# How a nanobody meets an MmcQ/YjbR protein

The starting design is a nanobody that sets all three of its binding loops, the CDRs, against a largely helical, acid-rich face of an MmcQ/YjbR family DNA-binding protein from Actinomycetes.

Target sequence: MITEDTARELALALPGAIEQDHHGFPSFRVNGRIFATLPQPDRLRAMLDEPEIRTAASEHPEACTEYYWGKRLACVEIDLAGTDAELVRDLLAQAWEHQAHR

Starting nanobody: EVQLVESGGGLVQPGGSLRLSCAASGFIVGLRSMGWFRQAPGQEREFVALISSTGSRTDYSDSARGRFTISRDNAKNTVYLQMNSLKPEDTGVYFCAALPFLLRSGGYGAKYWGQGTQVTVSS

Modelled complex:
Amino acid sequence: MITEDTARELALALPGAIEQDHHGFPSFRVNGRIFATLPQPDRLRAMLDEPEIRTAASEHPEACTEYYWGKRLACVEIDLAGTDAELVRDLLAQAWEHQAHR
Amino acid sequence: EVQLVESGGGLVQPGGSLRLSCAASGFIVGLRSMGWFRQAPGQEREFVALISSTGSRTDYSDSARGRFTISRDNAKNTVYLQMNSLKPEDTGVYFCAALPFLLRSGGYGAKYWGQGTQVTVSS
Repeated sequence: MITEDTARELALALPGAIEQDHHGFPSFRVNGRIFATLPQPDRLRAMLDEPEIRTAASEHPEACTEYYWGKRLACVEIDLAGTDAELVRDLLAQAWEHQAHR
Repeated sequence: EVQLVESGGGLVQPGGSLRLSCAASGFIVGLRSMGWFRQAPGQEREFVALISSTGSRTDYSDSARGRFTISRDNAKNTVYLQMNSLKPEDTGVYFCAALPFLLRSGGYGAKYWGQGTQVTVSS
């Protein structure tokens, strides 16, 4: 289990990361692109590519869920109560890298 | 462009030591779990050592434990493998790898691979 504040700190520790409001909840951005959001205090969303979303959900089903916008696989949703800081750090770093190099 | 460049391999006598280095560019070593793997001729690539993204967790194969130490220097974006008490069965090509995250199932899927550095342990 990790807190919202810990998840925020992990996201903001990434190079060039900034926090901005996104329709009433925090978003974390690099080069103007969202790599993660906190739509609820216990829910973190990370913008991985599709194979990594599927792998995270299959390897860590207690915490990671495929999140869809309609029929499109959009991101991984992470239940902060069901995970630890090391996994969240890794998922955030991968999401950051994915967006930082676009 | 992502690059992992290994160095420090060579020919060494049994009982000797080598320190391998893996210089990374195109990504930040301190933000990833990193590992060393090796491959002997005619064998599959096998796990040797890993260090987690924070450095708080390290893991070793049974053959490496007690003899090899993985470490890193985030300021130099470099990962190391200190190899002591080398044996002929340690001979092979050693690869540095960047891991996406630790797999719960015990797998070590790598996202980026280096070119490898040859280690030969022979009298």

Numbering runs sequentially along each chain, with no antibody scheme. In CDR1, Ile28 and Leu31 cover a hydrophobic patch around the target's Trp96. CDR2 meets target residues Glu86, Arg89 and Asp90. In CDR3, Phe101 nestles against helical residues, while Arg104 reaches the target's Glu62.

The structures here are all modeled, so every effect on binding is a prediction, not a measurement. Each candidate makes a swap in the template, the best design so far, and is compared with it.

## The margins of CDR1 and CDR2

What does G26Y do in CDR1? It is predicted to weaken binding. Tyrosine only grazes the target's His101, as glycine does, while hydrogen bonds elsewhere to target Glu59 and Glu97 disappear. The loop may need glycine's flexibility.

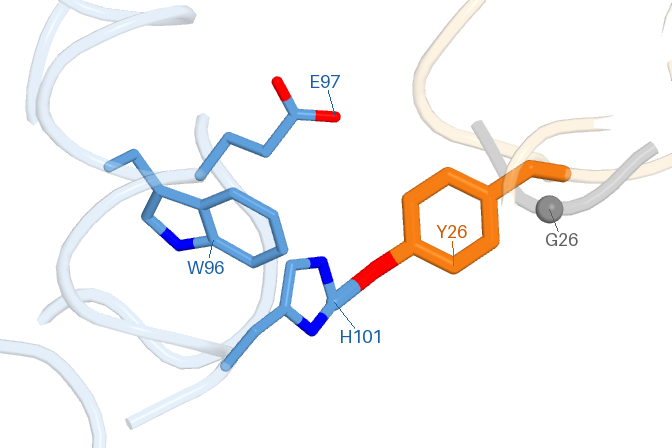
G26Y, with the old binder overlaid on the new pose, shows the old residue in gray, the new in orange, and target Trp96, Glu97 and His101 in blue. Dashes in these pictures mark polar contacts in a single prediction; a bond that most other predictions lack is treated as absent in the text.

Does S56H in CDR2 make a difference? The predicted effect is neutral, so the template stays. Serine only brushes the target's Glu86 and histidine finds no lasting partner, so little seems at stake.

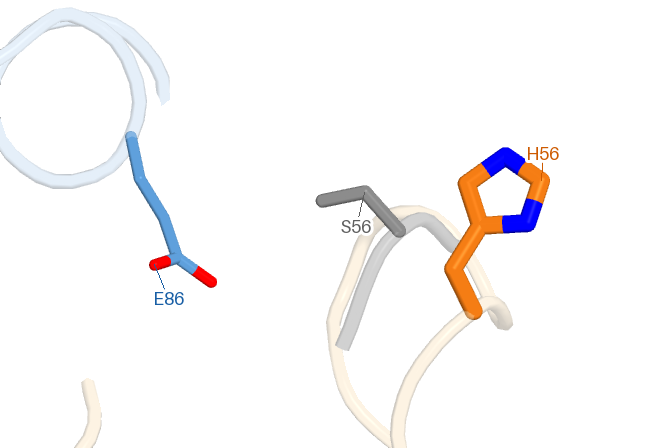
S56H is shown beside target Glu86.

## The center of CDR3

How does R104I fare? It is far inferior by the score. Arginine forms a salt bridge with target Glu62, leans on His60 and hydrogen-bonds to Glu59 through the backbone. Isoleucine lacks the charge and reach, a plausible cause, though this candidate cannot be placed reliably on the target.

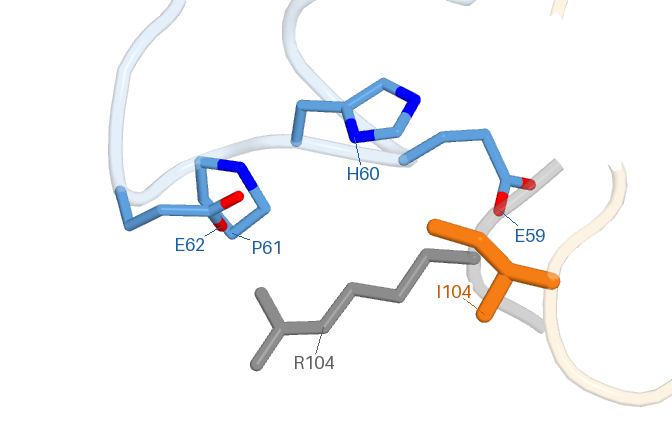
R104I appears with target Glu59, His60, Pro61 and Glu62.

What about adding a hydroxyl with F101Y? The swap is predicted to destabilize the complex. Phenylalanine sits among the target's Thr55, Ala56, Asp90, Leu91 and Gln94. Burying a polar group there may be costly, but tyrosine's placement is too uncertain to tell.

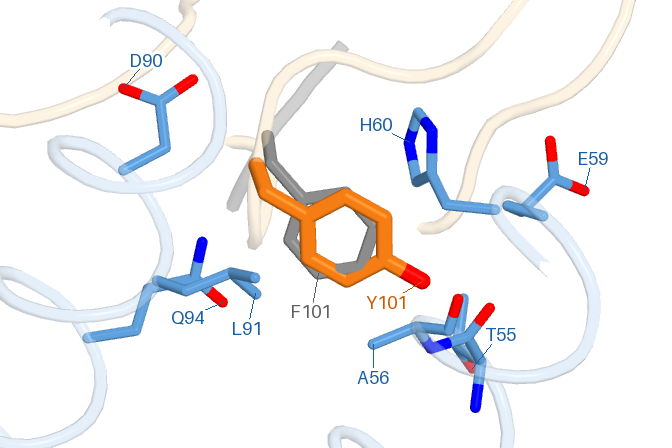
F101Y is drawn among target residues including Thr55, Ala56 and Leu91.

And introducing a charge with L102R? This is predicted to strengthen binding, and the candidate becomes the template. Leucine hardly engages the target, whereas arginine forms salt bridges with its Asp84 and Glu86 and a backbone hydrogen bond with His60. A long, positive side chain appears to suit this acidic patch.

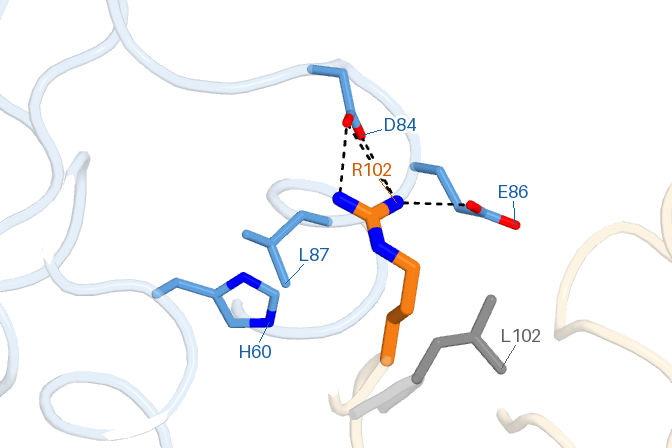
L102R is shown with target His60, Asp84, Glu86 and Leu87.

## Around the target's Asp90 and His60

What follows from S33N in CDR1? The predicted effect is positive, and the swap is carried forward. Serine only skims the target's Asp90, while asparagine hydrogen-bonds to it, probably because its amide reaches a little farther.

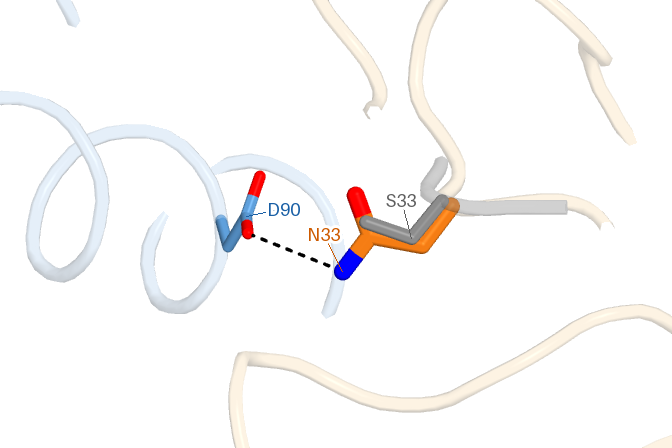
S33N appears next to target Asp90.

What happens when R102L restores the original leucine? Predicted binding weakens sharply. The backbone bond to target His60 survives, but the salt bridges to Asp84 and Glu86 vanish, suggesting that they underlie arginine's advantage.

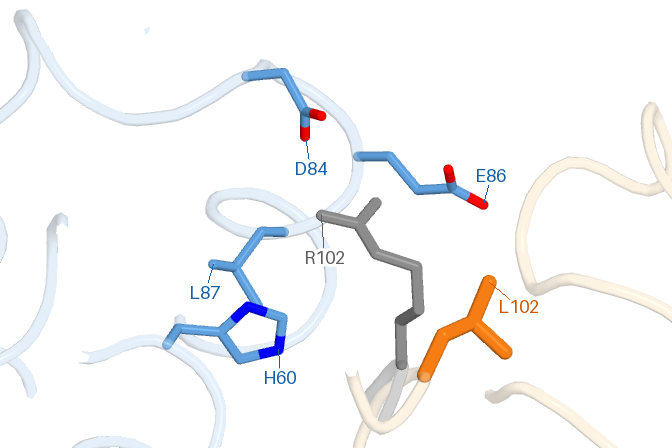
R102L is drawn with target His60, Asp84, Glu86 and Leu87.

How does an aromatic swap, R104Y, compare? It is predicted to destabilize the complex greatly. Tyrosine keeps none of arginine's contacts with target Glu59, His60 and Glu62, and the binder's Arg102 also loses its bond to His60. The disruption seems to spread along the loop.

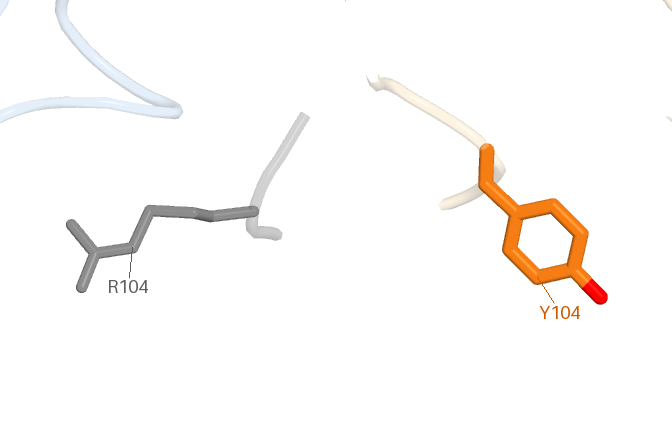
R104Y is shown with the old binder overlaid on the new pose and no target residue near enough to draw.

What if R102K trades one positive side chain for another? The predicted effect is strongly negative. Like leucine, lysine keeps the backbone bond to target His60 without bridging to Asp84 or Glu86. Arginine's longer reach and broad guanidinium group probably matter along with its charge.

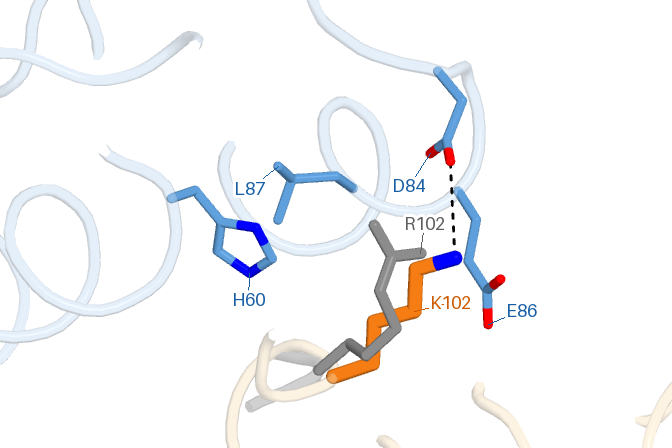
R102K appears with target His60, Asp84, Glu86 and Leu87.

## Along the helix from Glu86 to Glu97

Does P100V in CDR3 change the picture? It is about level by the score and is not kept. Proline makes only glancing contact with target Gln94, while valine rests against it and adds a backbone hydrogen bond. Extra contacts do not always improve a prediction.

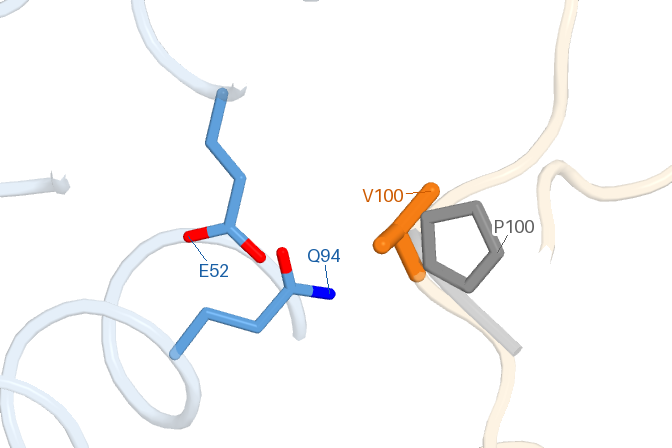
P100V is drawn with target Glu52 and Gln94.

What does I28P do in CDR1? It is predicted to weaken binding. Proline lies against target Trp96, as isoleucine does, but the binder's Phe27 leaves target Glu97 and its Arg104 loses the salt bridge to Glu62. Proline's rigid backbone may shift the fit, outweighing a new backbone bond between binder Gly30 and target Arg89.

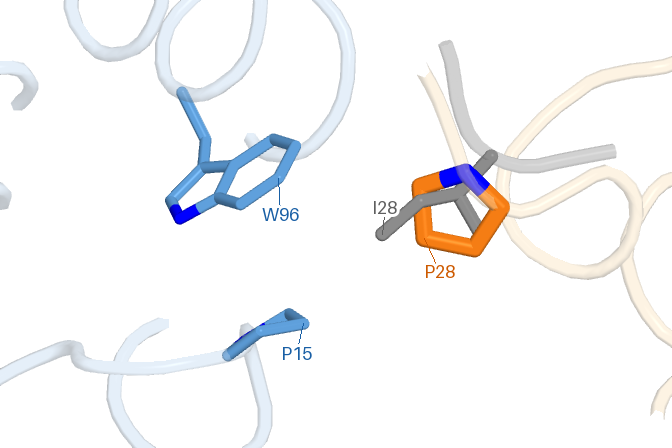
I28P is shown beside target Pro15 and Trp96.

How does N33K play out? The candidate is far inferior by the score. Lysine might seem a natural partner for the target's Asp90, yet it loses asparagine's hydrogen bond and settles on nothing else. The binder's Ser53 also loses its bonds to target Arg89 and Asp90, so lysine may be too long for this spot.

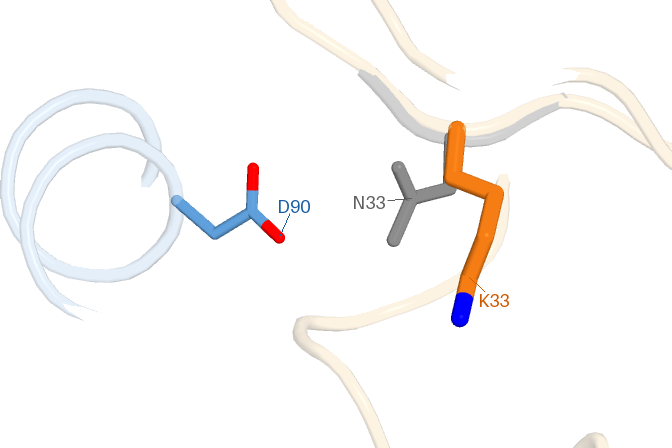
N33K appears with target Asp90.

What comes of S53F in CDR2? Modeling predicts a large destabilization of the complex. Serine's small hydroxyl can hydrogen-bond to target Arg89 and Asp90, which a bulky phenyl ring cannot. Crowding is also plausible, though the candidate's position on the target is uncertain.

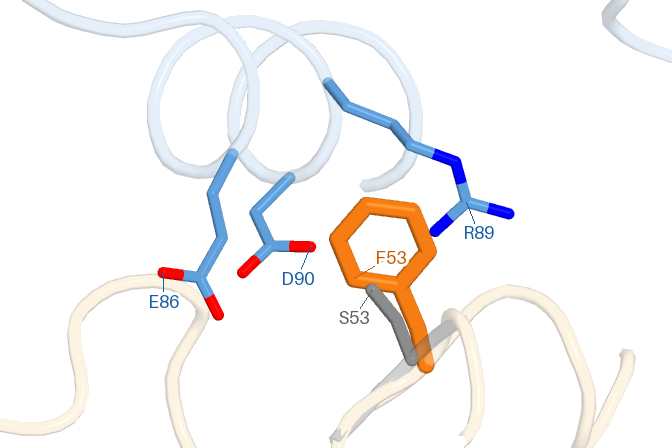
S53F is overlaid on the earlier design's pose, with target Glu86, Arg89 and Asp90.

Where does P100T land? It is superior by the score and becomes the template. Threonine replaces proline's faint touch on target Gln94 with close packing and a backbone hydrogen bond. Elsewhere, binder Tyr108 gains a hydrogen bond to target Glu86, while binder Arg32 and Arg102 lose salt bridges to Glu52 and Asp84, respectively. Valine makes the same Gln94 contacts, so those alone do not explain the gain; threonine's hydroxyl may help the loop settle differently.

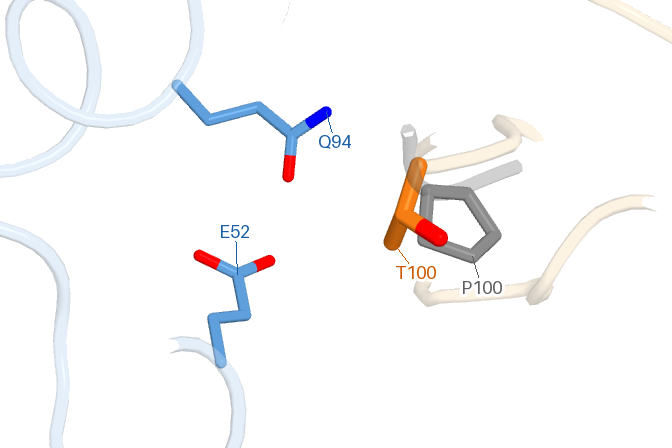
P100T is shown with target Glu52 and Gln94.

## Across the CDR3 surface

What if Y108G removes a side chain? The predicted effect is negative. Glycine cannot replace tyrosine's hydrogen bond to target Glu86, and the binder's Thr100 changes its hold on Gln94. Both the missing bond and a floppier loop could contribute.

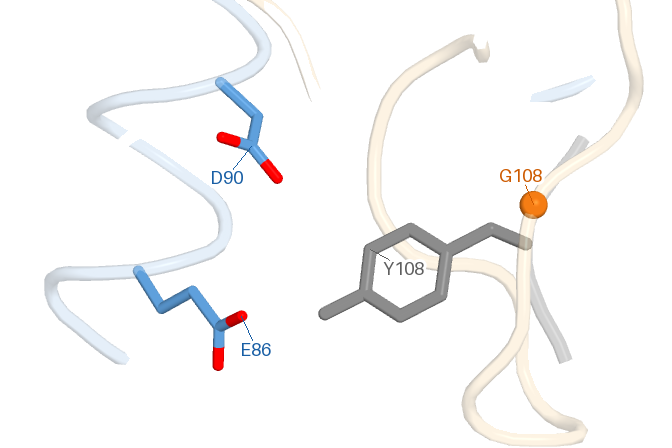
Y108G appears with target Glu86 and Asp90.

How does R102L fare on this template? Predicted binding is essentially unchanged, and arginine stays. Here either residue makes just the backbone bond to target His60. With arginine's salt bridges already absent, there is apparently little to lose: the same swap can have different effects in different templates.

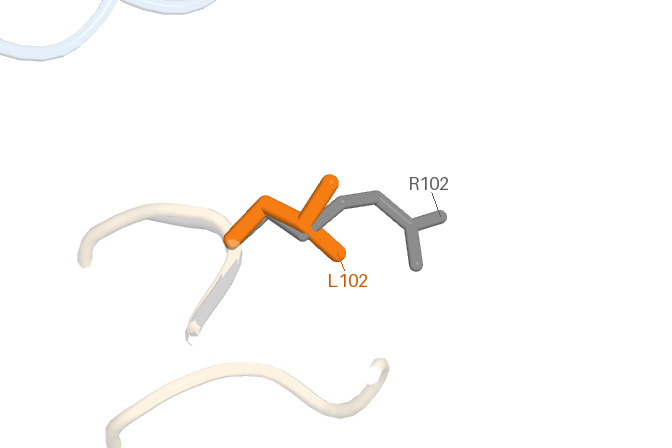
R102L is shown with no target residue close enough to draw.

What is the effect of F101T? It is predicted to weaken binding. Threonine retains contact with target Leu87, Asp90 and Leu91 but gives up Thr55, Ala56 and His60. It seems too short to span the site as phenylalanine does.

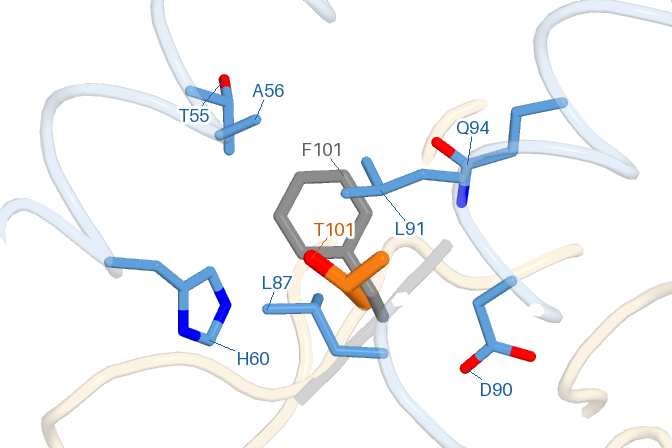
F101T is drawn with target residues including Thr55, Ala56, His60, Leu87 and Leu91.

Does L103F shift the balance? The predicted effect is neutral, and leucine stays. Both side chains lie against target Glu59, and phenylalanine also reaches Thr55. Binder Arg104 trades its packing against Glu59 for a salt bridge to Glu62, so gains and losses may cancel.

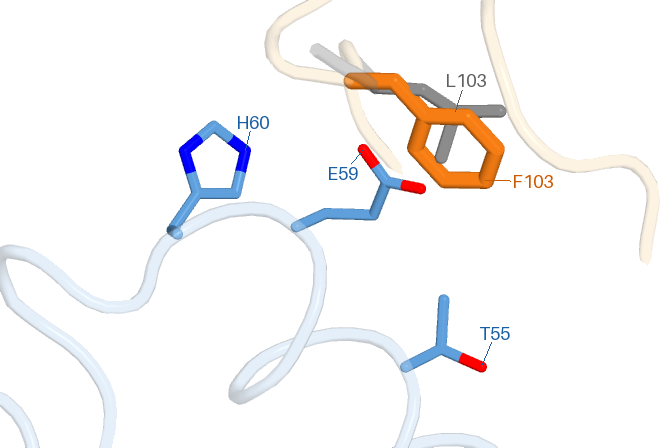
L103F appears with target Thr55, Glu59 and His60.

## The whole interface

The best design carries S33N+P100T+L102R. It is far superior to the start by the score, and its interface is modeled with confidence.

Final nanobody: EVQLVESGGGLVQPGGSLRLSCAASGFIVGLRNMGWFRQAPGQEREFVALISSTGSRTDYSDSARGRFTISRDNAKNTVYLQMNSLKPEDTGVYFCAALTFRLRSGGYGAKYWGQGTQVTVSS

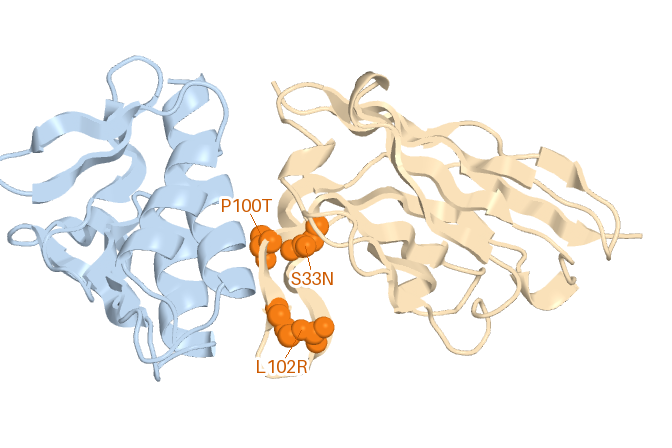
The final complex shows the target in pale blue and the binder in pale orange, with side chains that differ from the start as orange spheres.

The predictions favor a hydrophobic anchor surrounded by well-fitted polar groups. On the binder, Phe101 provides that anchor and outperforms both tyrosine and threonine, while Ile28 and Leu31 cover the target's Trp96 patch. Compact hydrogen-bonding side chains suit the helix: Asn33 and Ser53 for target Asp90, and Thr100 beside target Gln94. The binder's Tyr108 adds a bond to target Glu86.

Arginine is favored over isoleucine and tyrosine at binder position 104, although its salt bridge is absent from the final model. At 102, its predicted advantage appears when it reaches the target's acidic residues. The predictions argue against bulky rings at 26 and 53, proline at 28, glycine at 108 and lysine at 33 or 102. Even on this acidic surface, positive charge seems to help only where the side chain's shape also fits.